The target is a type II toxin-antitoxin system VapC family toxin from Tetrasphaera.

Target sequence: MIIETSALVSILLDEPESVRLTRAVSTANRRWLSVANYVEASVVLQRRFGTARLADVDRLCTALQISIRSVTPRMGDLAVQAHVRYGQGSGHPAGLNFGDCFAYALAMDSGQPLLFVGRDFARTDVPAAAW

Starting nanobody (VHH), numbered sequentially along the chain: QVQLVESGGGLVQAGDSLRLSCAASGRTFDIGTMGWFRQAPGKERERVASILSIIDRTDYADSVKGRFTISRDNAKRTLYLQMNTLKPEDTAVYYCAAKSLGKWAYWGQGTQVTVSS

Modelled complex:
Amino acid sequence: MIIETSALVSILLDEPESVRLTRAVSTANRRWLSVANYVEASVVLQRRFGTARLADVDRLCTALQISIRSVTPRMGDLAVQAHVRYGQGSGHPAGLNFGDCFAYALAMDSGQPLLFVGRDFARTDVPAAAW
Amino acid sequence: QVQLVESGGGLVQAGDSLRLSCAASGRTFDIGTMGWFRQAPGKERERVASILSIIDRTDYADSVKGRFTISRDNAKRTLYLQMNTLKPEDTAVYYCAAKSLGKWAYWGQGTQVTVSS
Repeated sequence: MIIETSALVSILLDEPESVRLTRAVSTANRRWLSVANYVEASVVLQRRFGTARLADVDRLCTALQISIRSVTPRMGDLAVQAHVRYGQGSGHPAGLNFGDCFAYALAMDSGQPLLFVGRDFARTDVPAAAW
Repeated sequence: QVQLVESGGGLVQAGDSLRLSCAASGRTFDIGTMGWFRQAPGKERERVASILSIIDRTDYADSVKGRFTISRDNAKRTLYLQMNTLKPEDTAVYYCAAKSLGKWAYWGQGTQVTVSS
């Protein structure tokens, strides 16, 4: 299971989906997060709360046993292809942003389903994790 | 489907300590956000302390920082509020609360804390 920024932020902010998302992550055999989405989630918290909550991303990864994964050159190529096909400004309704492309790349490279909140990834060919 | 039952309120003297307990039922105790609120006569209900259970993230009102401690016991499914160095202005009805779907949806009936000078 690939976790990405929208899922992490939903849990850390205790948004309506938080409990369902946490349960889905807790039952997965593999729990991977791209380092690009680790950075993105940390920036989201920094923008809203300053430095006070920066440790919360690491605490959540520890609590849910999430492994932070490097971006390889192959994943870089996959992320570029994702942006060409599904990216903002491509004309595609998915409208993936920069961070989304790395989540997509990790899912496709590993063959694992992606856990996400919202509809953008649902309009791509990425396998979706149930929650 | 969350039930919350407070206990441990009472009459104490200024400078004393008191520990409130909240017995909780439900599947979200280990994951979600719980908290303590208080309401003094003629005042609005205010958040005293909260905890996001999955990461043990605690937050406190400025008026209680350094004196009050929120904690939890997963085995007993119990939320605590340790209140040290109590002041007359801490006199209020104290409520245990739990979030559901992003809102403070579940409330206990409250327990009275009275701090005399």

All structures and binding effects described here are computed predictions, not measurements.

## Mutant 1: T33I

T33I makes predicted binding much weaker than in the starting design, our first template. Binder T33, in CDR1, hydrogen bonds to the target's loop residue D14, including through the backbone. Isoleucine is bulkier and has no hydroxyl, which probably suits that carboxylate poorly. The mutant cannot be placed reliably on the target, and the template stays.

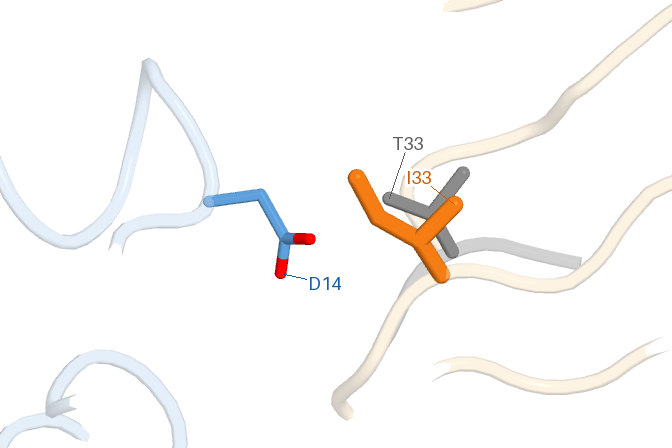
T33I beside target D14, with the old side chain gray, the new one orange and target residues blue. Throughout, dashed lines are the polar contacts of just the one model drawn; the text follows the consensus of the predictions, so the two can differ.

## Mutant 2: I55W, R57I

With I55W and R57I in CDR2, predicted binding is far weaker. Binder I55 rests against target D56, R59 and L60, while binder R57 forms a salt bridge with target D56 and hydrogen bonds to the target's A52 backbone. Isoleucine can make neither bond, and tryptophan may fit badly. No dependable pose emerges, and either substitution could be responsible.

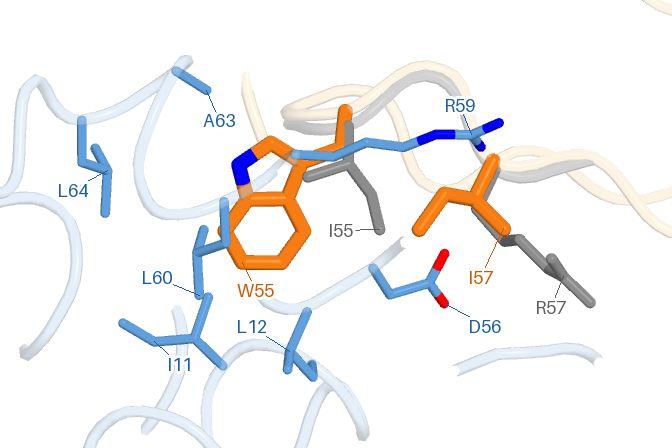
I55W and R57I laid onto the template's pose, near target L12, D56, R59 and L60.

## Mutant 3: F29D

F29D gives much stronger predicted binding. Binder F29 has no lasting target contact, and the aspartate only grazes target V19 and R23. However, neighboring binder D30 gains a salt bridge with R23, while binder I31 loses its packing against target V19 and T22. The likely benefit is a more acidic CDR1 settling toward the arginine. This becomes the template.

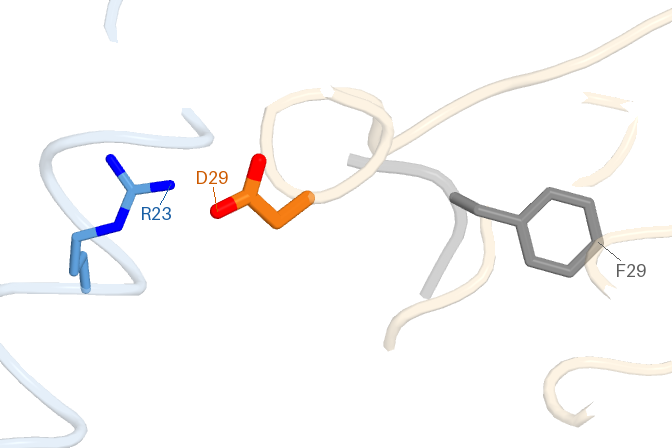
F29D near target R23, with the old binder laid onto the new pose.

## Mutant 4: T33S, L101E

Predicted binding is stronger again with T33S and L101E. Serine keeps the hydroxyl at binder position 33 and hydrogen bonds to target D14, adding a backbone bond that the template lacks. In CDR3, E101 just brushes target P16, as leucine does.

CDR2 also adjusts: binder I54 reaches target L64, binder D59 pairs with target R53, and binder R57 trades the backbone of target A52 for that of L12. Neither substitution can be credited alone, and both carry forward.

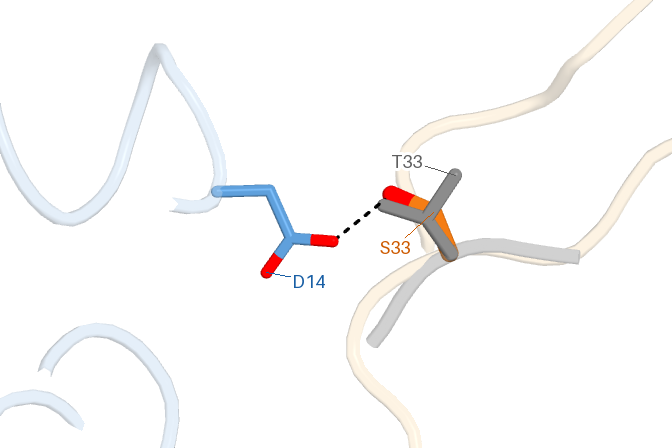
T33S beside target D14.

## Mutant 5: G32M, S33K

Combining G32M and S33K leaves predicted binding much weaker. Methionine packs against target V19, which glycine hardly reaches. Lysine might seem a natural partner for target D14, but it only leans against it, forming no salt bridge and losing serine's hydrogen bonds. That loss is a plausible cause, though methionine may contribute. The template stays.

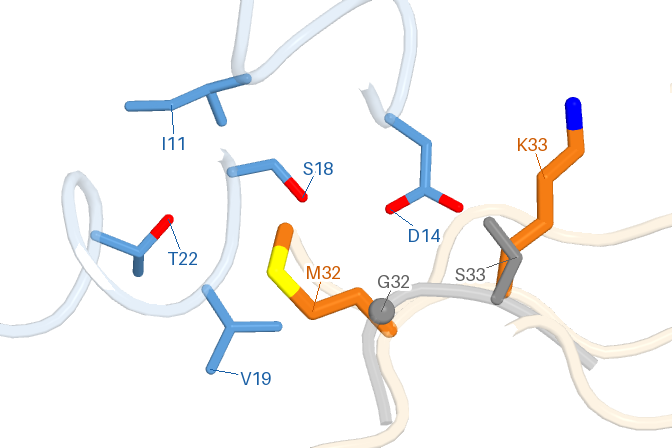
G32M and S33K near target D14, S18, V19 and T22.

## Mutant 6: S33A, D59E

S33A with D59E yields weaker predicted binding. Binder E59 preserves the salt bridge to target R53, but alanine loses both hydrogen bonds to target D14. Binder R57 also returns from the backbone of target L12 to A52 and sits near the like-charged target R59. Suspicion falls mainly on the missing hydroxyl, since small size alone does not preserve the D14 bonds.

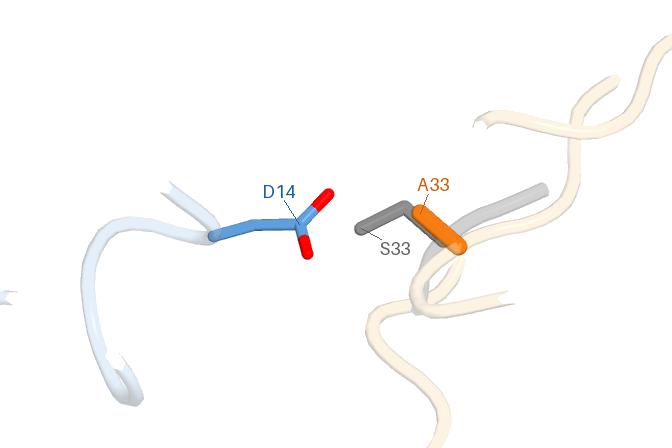
S33A beside target D14.

## Mutant 7: I55D, G102R

Predicted binding is far weaker after I55D and G102R. The first replaces hydrophobic packing with a negative charge beside target D56 and L60. The second puts a long side chain where the binder's CDR3 glycine skims target D14, E15 and P16. Repulsion and crowding are both possible, but the modelled pose is too uncertain to tell.

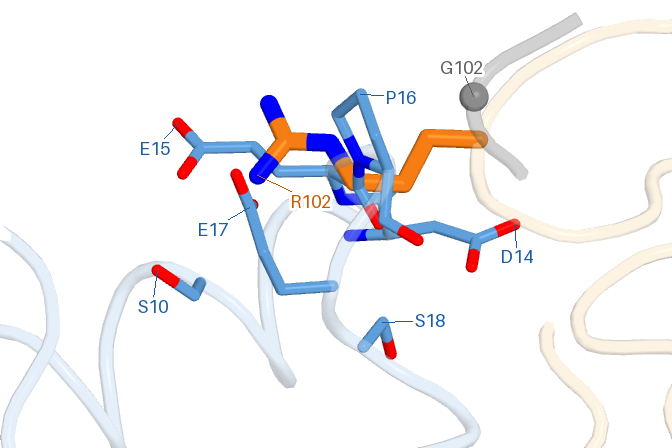
G102R laid onto the template's pose, near target D14, E15 and P16.

## Mutant 8: G32H, I54N

The pair G32H and I54N makes predicted binding weaker. Histidine gains packing against target V19 and T22. Binder I54, however, covers a hydrophobic patch of target L60, A63 and L64, and polar asparagine makes only glancing contacts there. Binder L52 also loses its packing on target L12, and binder D59 its salt bridge. The disrupted CDR2 contacts probably outweigh anything histidine adds.

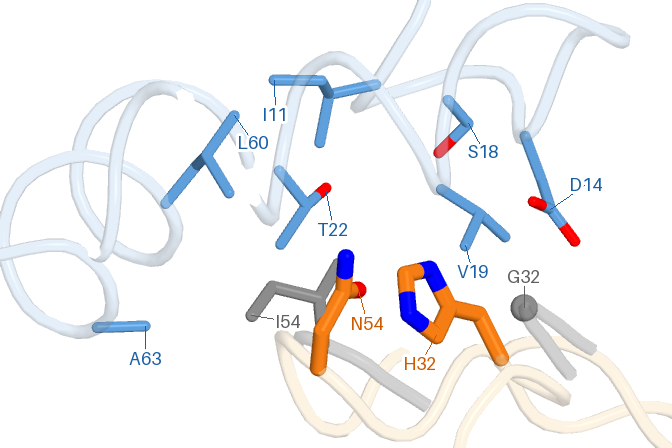
I54N and G32H near target V19, T22, L60 and A63.

## Mutant 9: D30E, S53V, D56G

D30E, S53V and D56G together give stronger predicted binding. Binder E30 gives up aspartate's salt bridge with target R23, although binder D29 now holds that arginine through a salt bridge and a backbone hydrogen bond. Binder positions 53 and 56 make no steady target contact before or after, and binder I54 loses its packing on target A63.

These contacts do not clearly explain the gain, which might come from a change in loop shape. All three substitutions enter the template.

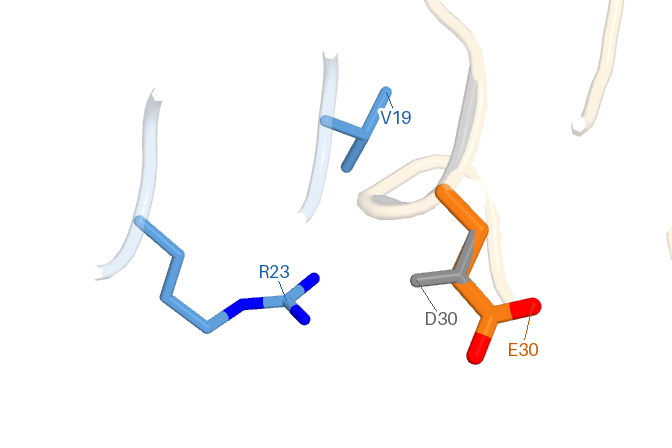
D30E near target V19 and R23.

## Mutant 10: I31M, I55W, E101I

With I31M, I55W and E101I, predicted binding is much weaker. Binder I31 and E101 only brush target V19 and P16, respectively, whereas binder I55 is well packed against the target helix bearing L60. This is the second mutant containing W55 to lack a trustworthy pose. Tryptophan is therefore suspect, though neither mutant isolates it.

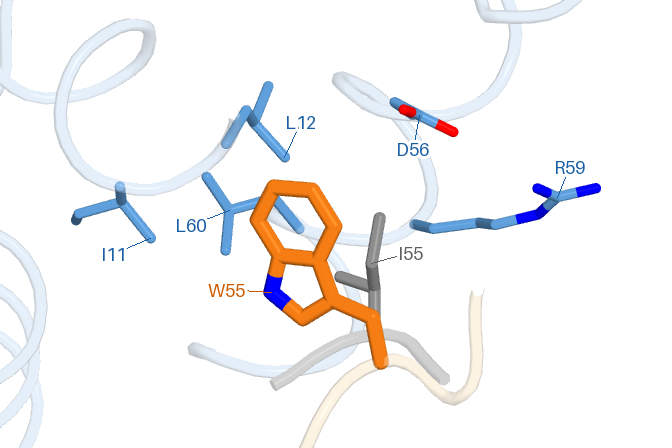
I55W laid onto the template's pose, near target L12, D56, R59 and L60.

## Mutant 11: D29Q, I31M, R57N

D29Q, I31M and R57N result in weaker predicted binding. Glutamine loses both of aspartate's bonds to target R23, and methionine stays as marginal at target V19 as isoleucine. Binder N57 hydrogen bonds to target D56 and R59, but gives up arginine's salt bridge to D56 and its bond to the target's L12 backbone. Binder D59 also loses target R53. The neutral amides apparently cannot make up for three lost ion pairs.

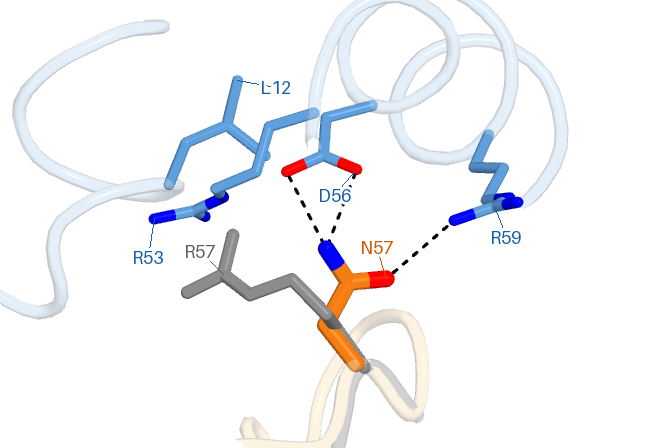
R57N among target L12, R53, D56 and R59.

## Mutant 12: E30D, G32M, E101L

Predicted binding comes out weaker for E30D, G32M and E101L. Binder D30 regains its salt bridge with target R23, but binder D29 loses both bonds to it. Methionine packs against target S18 and V19 while binder L52 loses its packing on target D14, and binder position 101 remains peripheral. The extra bulk at 32 may shift the loops, though the two reversions could also matter.

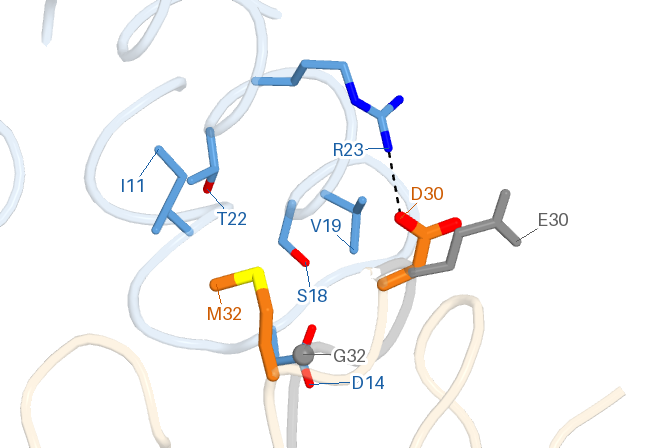
G32M and E30D near target S18, V19 and R23.

## Mutant 13: G32S, L52P, I55A

The substitutions G32S, L52P and I55A make predicted binding far weaker. Binder L52 normally lies against target L12 and D14, and proline could both remove that packing and distort CDR2. Alanine strips most of the side chain facing target D56, R59 and L60, while serine adds one near target V19. With no reliable pose, these explanations remain tentative.

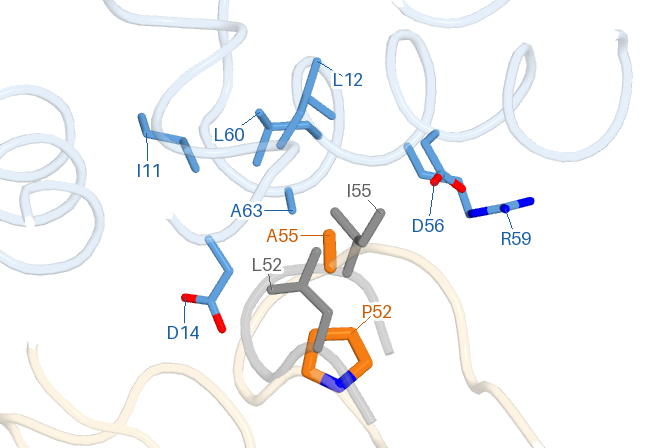
I55A and L52P laid onto target L12, D14, D56, R59 and L60.

## Mutant 14: G32A, L52F, R57K

For G32A, L52F and R57K, predicted binding is much weaker. Alanine makes only light contacts, phenylalanine still packs against target L12 and D14, and lysine keeps the salt bridge to target D56. But lysine loses arginine's hydrogen bond to the target's L12 backbone and lies near target R59.

Binder S33 also loses its backbone bond to target D14 and binder D59 its salt bridge, which a new pairing of binder K99 with D14 does not appear to offset. Even modest chemical changes can together unsettle this network.

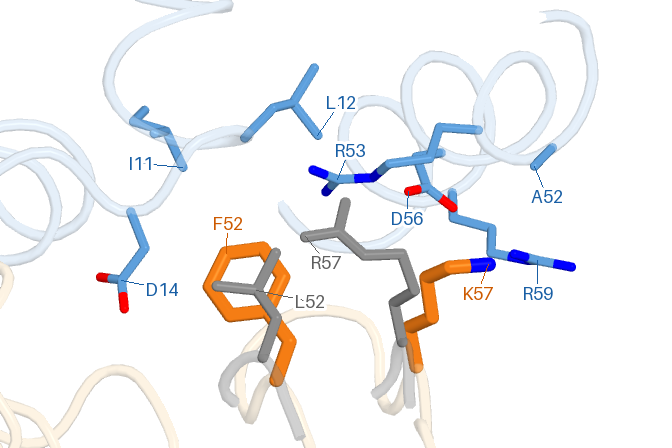
R57K and L52F near target L12, D14, R53, D56 and R59.

## Mutant 15: I31V, I55Y

I31V with I55Y leaves predicted binding about the same. Valine grazes target V19 as isoleucine does. Tyrosine retains the packing against target D56, R59 and L60, extends it to L12, and adds hydrogen bonds with target R53, R59 and the L12 backbone. Meanwhile, binder L52 and R57 lose their L12 contacts, and binder D59 loses R53. Gains and losses seem to cancel, so the template stays, but an aromatic ring can evidently fit here.

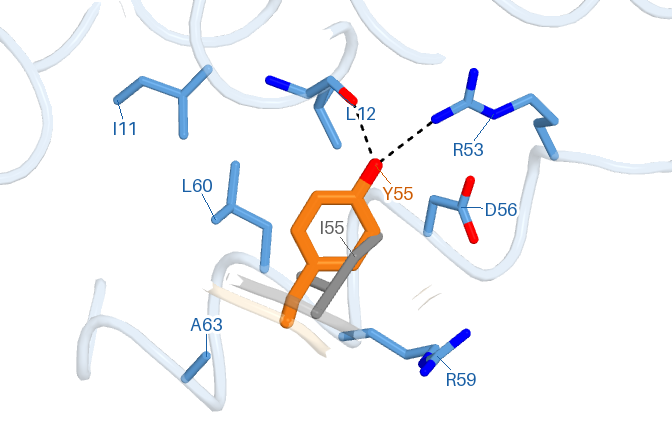
I55Y among target L12, R53, D56, R59 and L60.

## What the predictions favor

The best design is mutant 9, carrying F29D, D30E, T33S, S53V, D56G and L101E. It has a confidently modelled interface and much stronger predicted binding than the start.

Final sequence: QVQLVESGGGLVQAGDSLRLSCAASGRTDEIGSMGWFRQAPGKERERVASILVIIGRTDYADSVKGRFTISRDNAKRTLYLQMNTLKPEDTAVYYCAAKSEGKWAYWGQGTQVTVSS

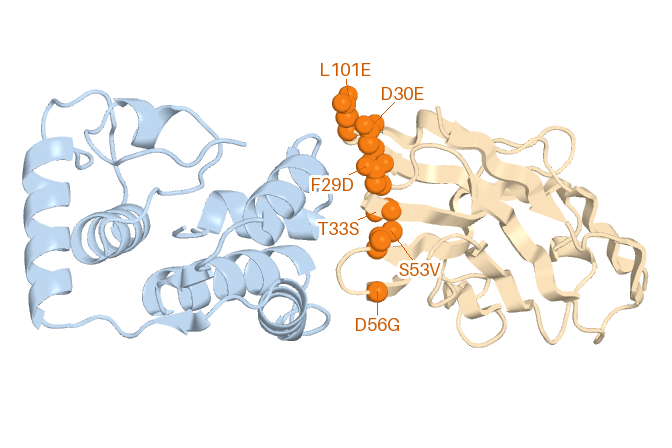
The final complex, with the target pale blue, the binder pale orange and side chains that differ from the start as orange spheres.

In CDR1, the predictions favor an acidic partner for target R23, supplied by binder D29, and a small hydroxyl side chain at binder position 33 for target D14. Glycine is the safest choice at 32: every replacement appears in a mutant with weaker predicted binding, although none is tested alone.

In CDR2, they favor hydrophobic packing, with binder L52 against target L12 and D14, binder I54 against target T22, L60 and L64, and binder I55 against target D56, R59 and L60. Tyrosine is a reasonable alternative at 55. Binder R57 suits the spot where it can reach both target D56 and the L12 backbone. Binder D59 adds a salt bridge to target R53, though that looks replaceable.

Avoid removing the hydroxyl at binder position 33 or neutralizing the charges at 29 and 57. On evidence from combined substitutions, also be wary of proline at 52, asparagine at 54, and aspartate, alanine or tryptophan at 55.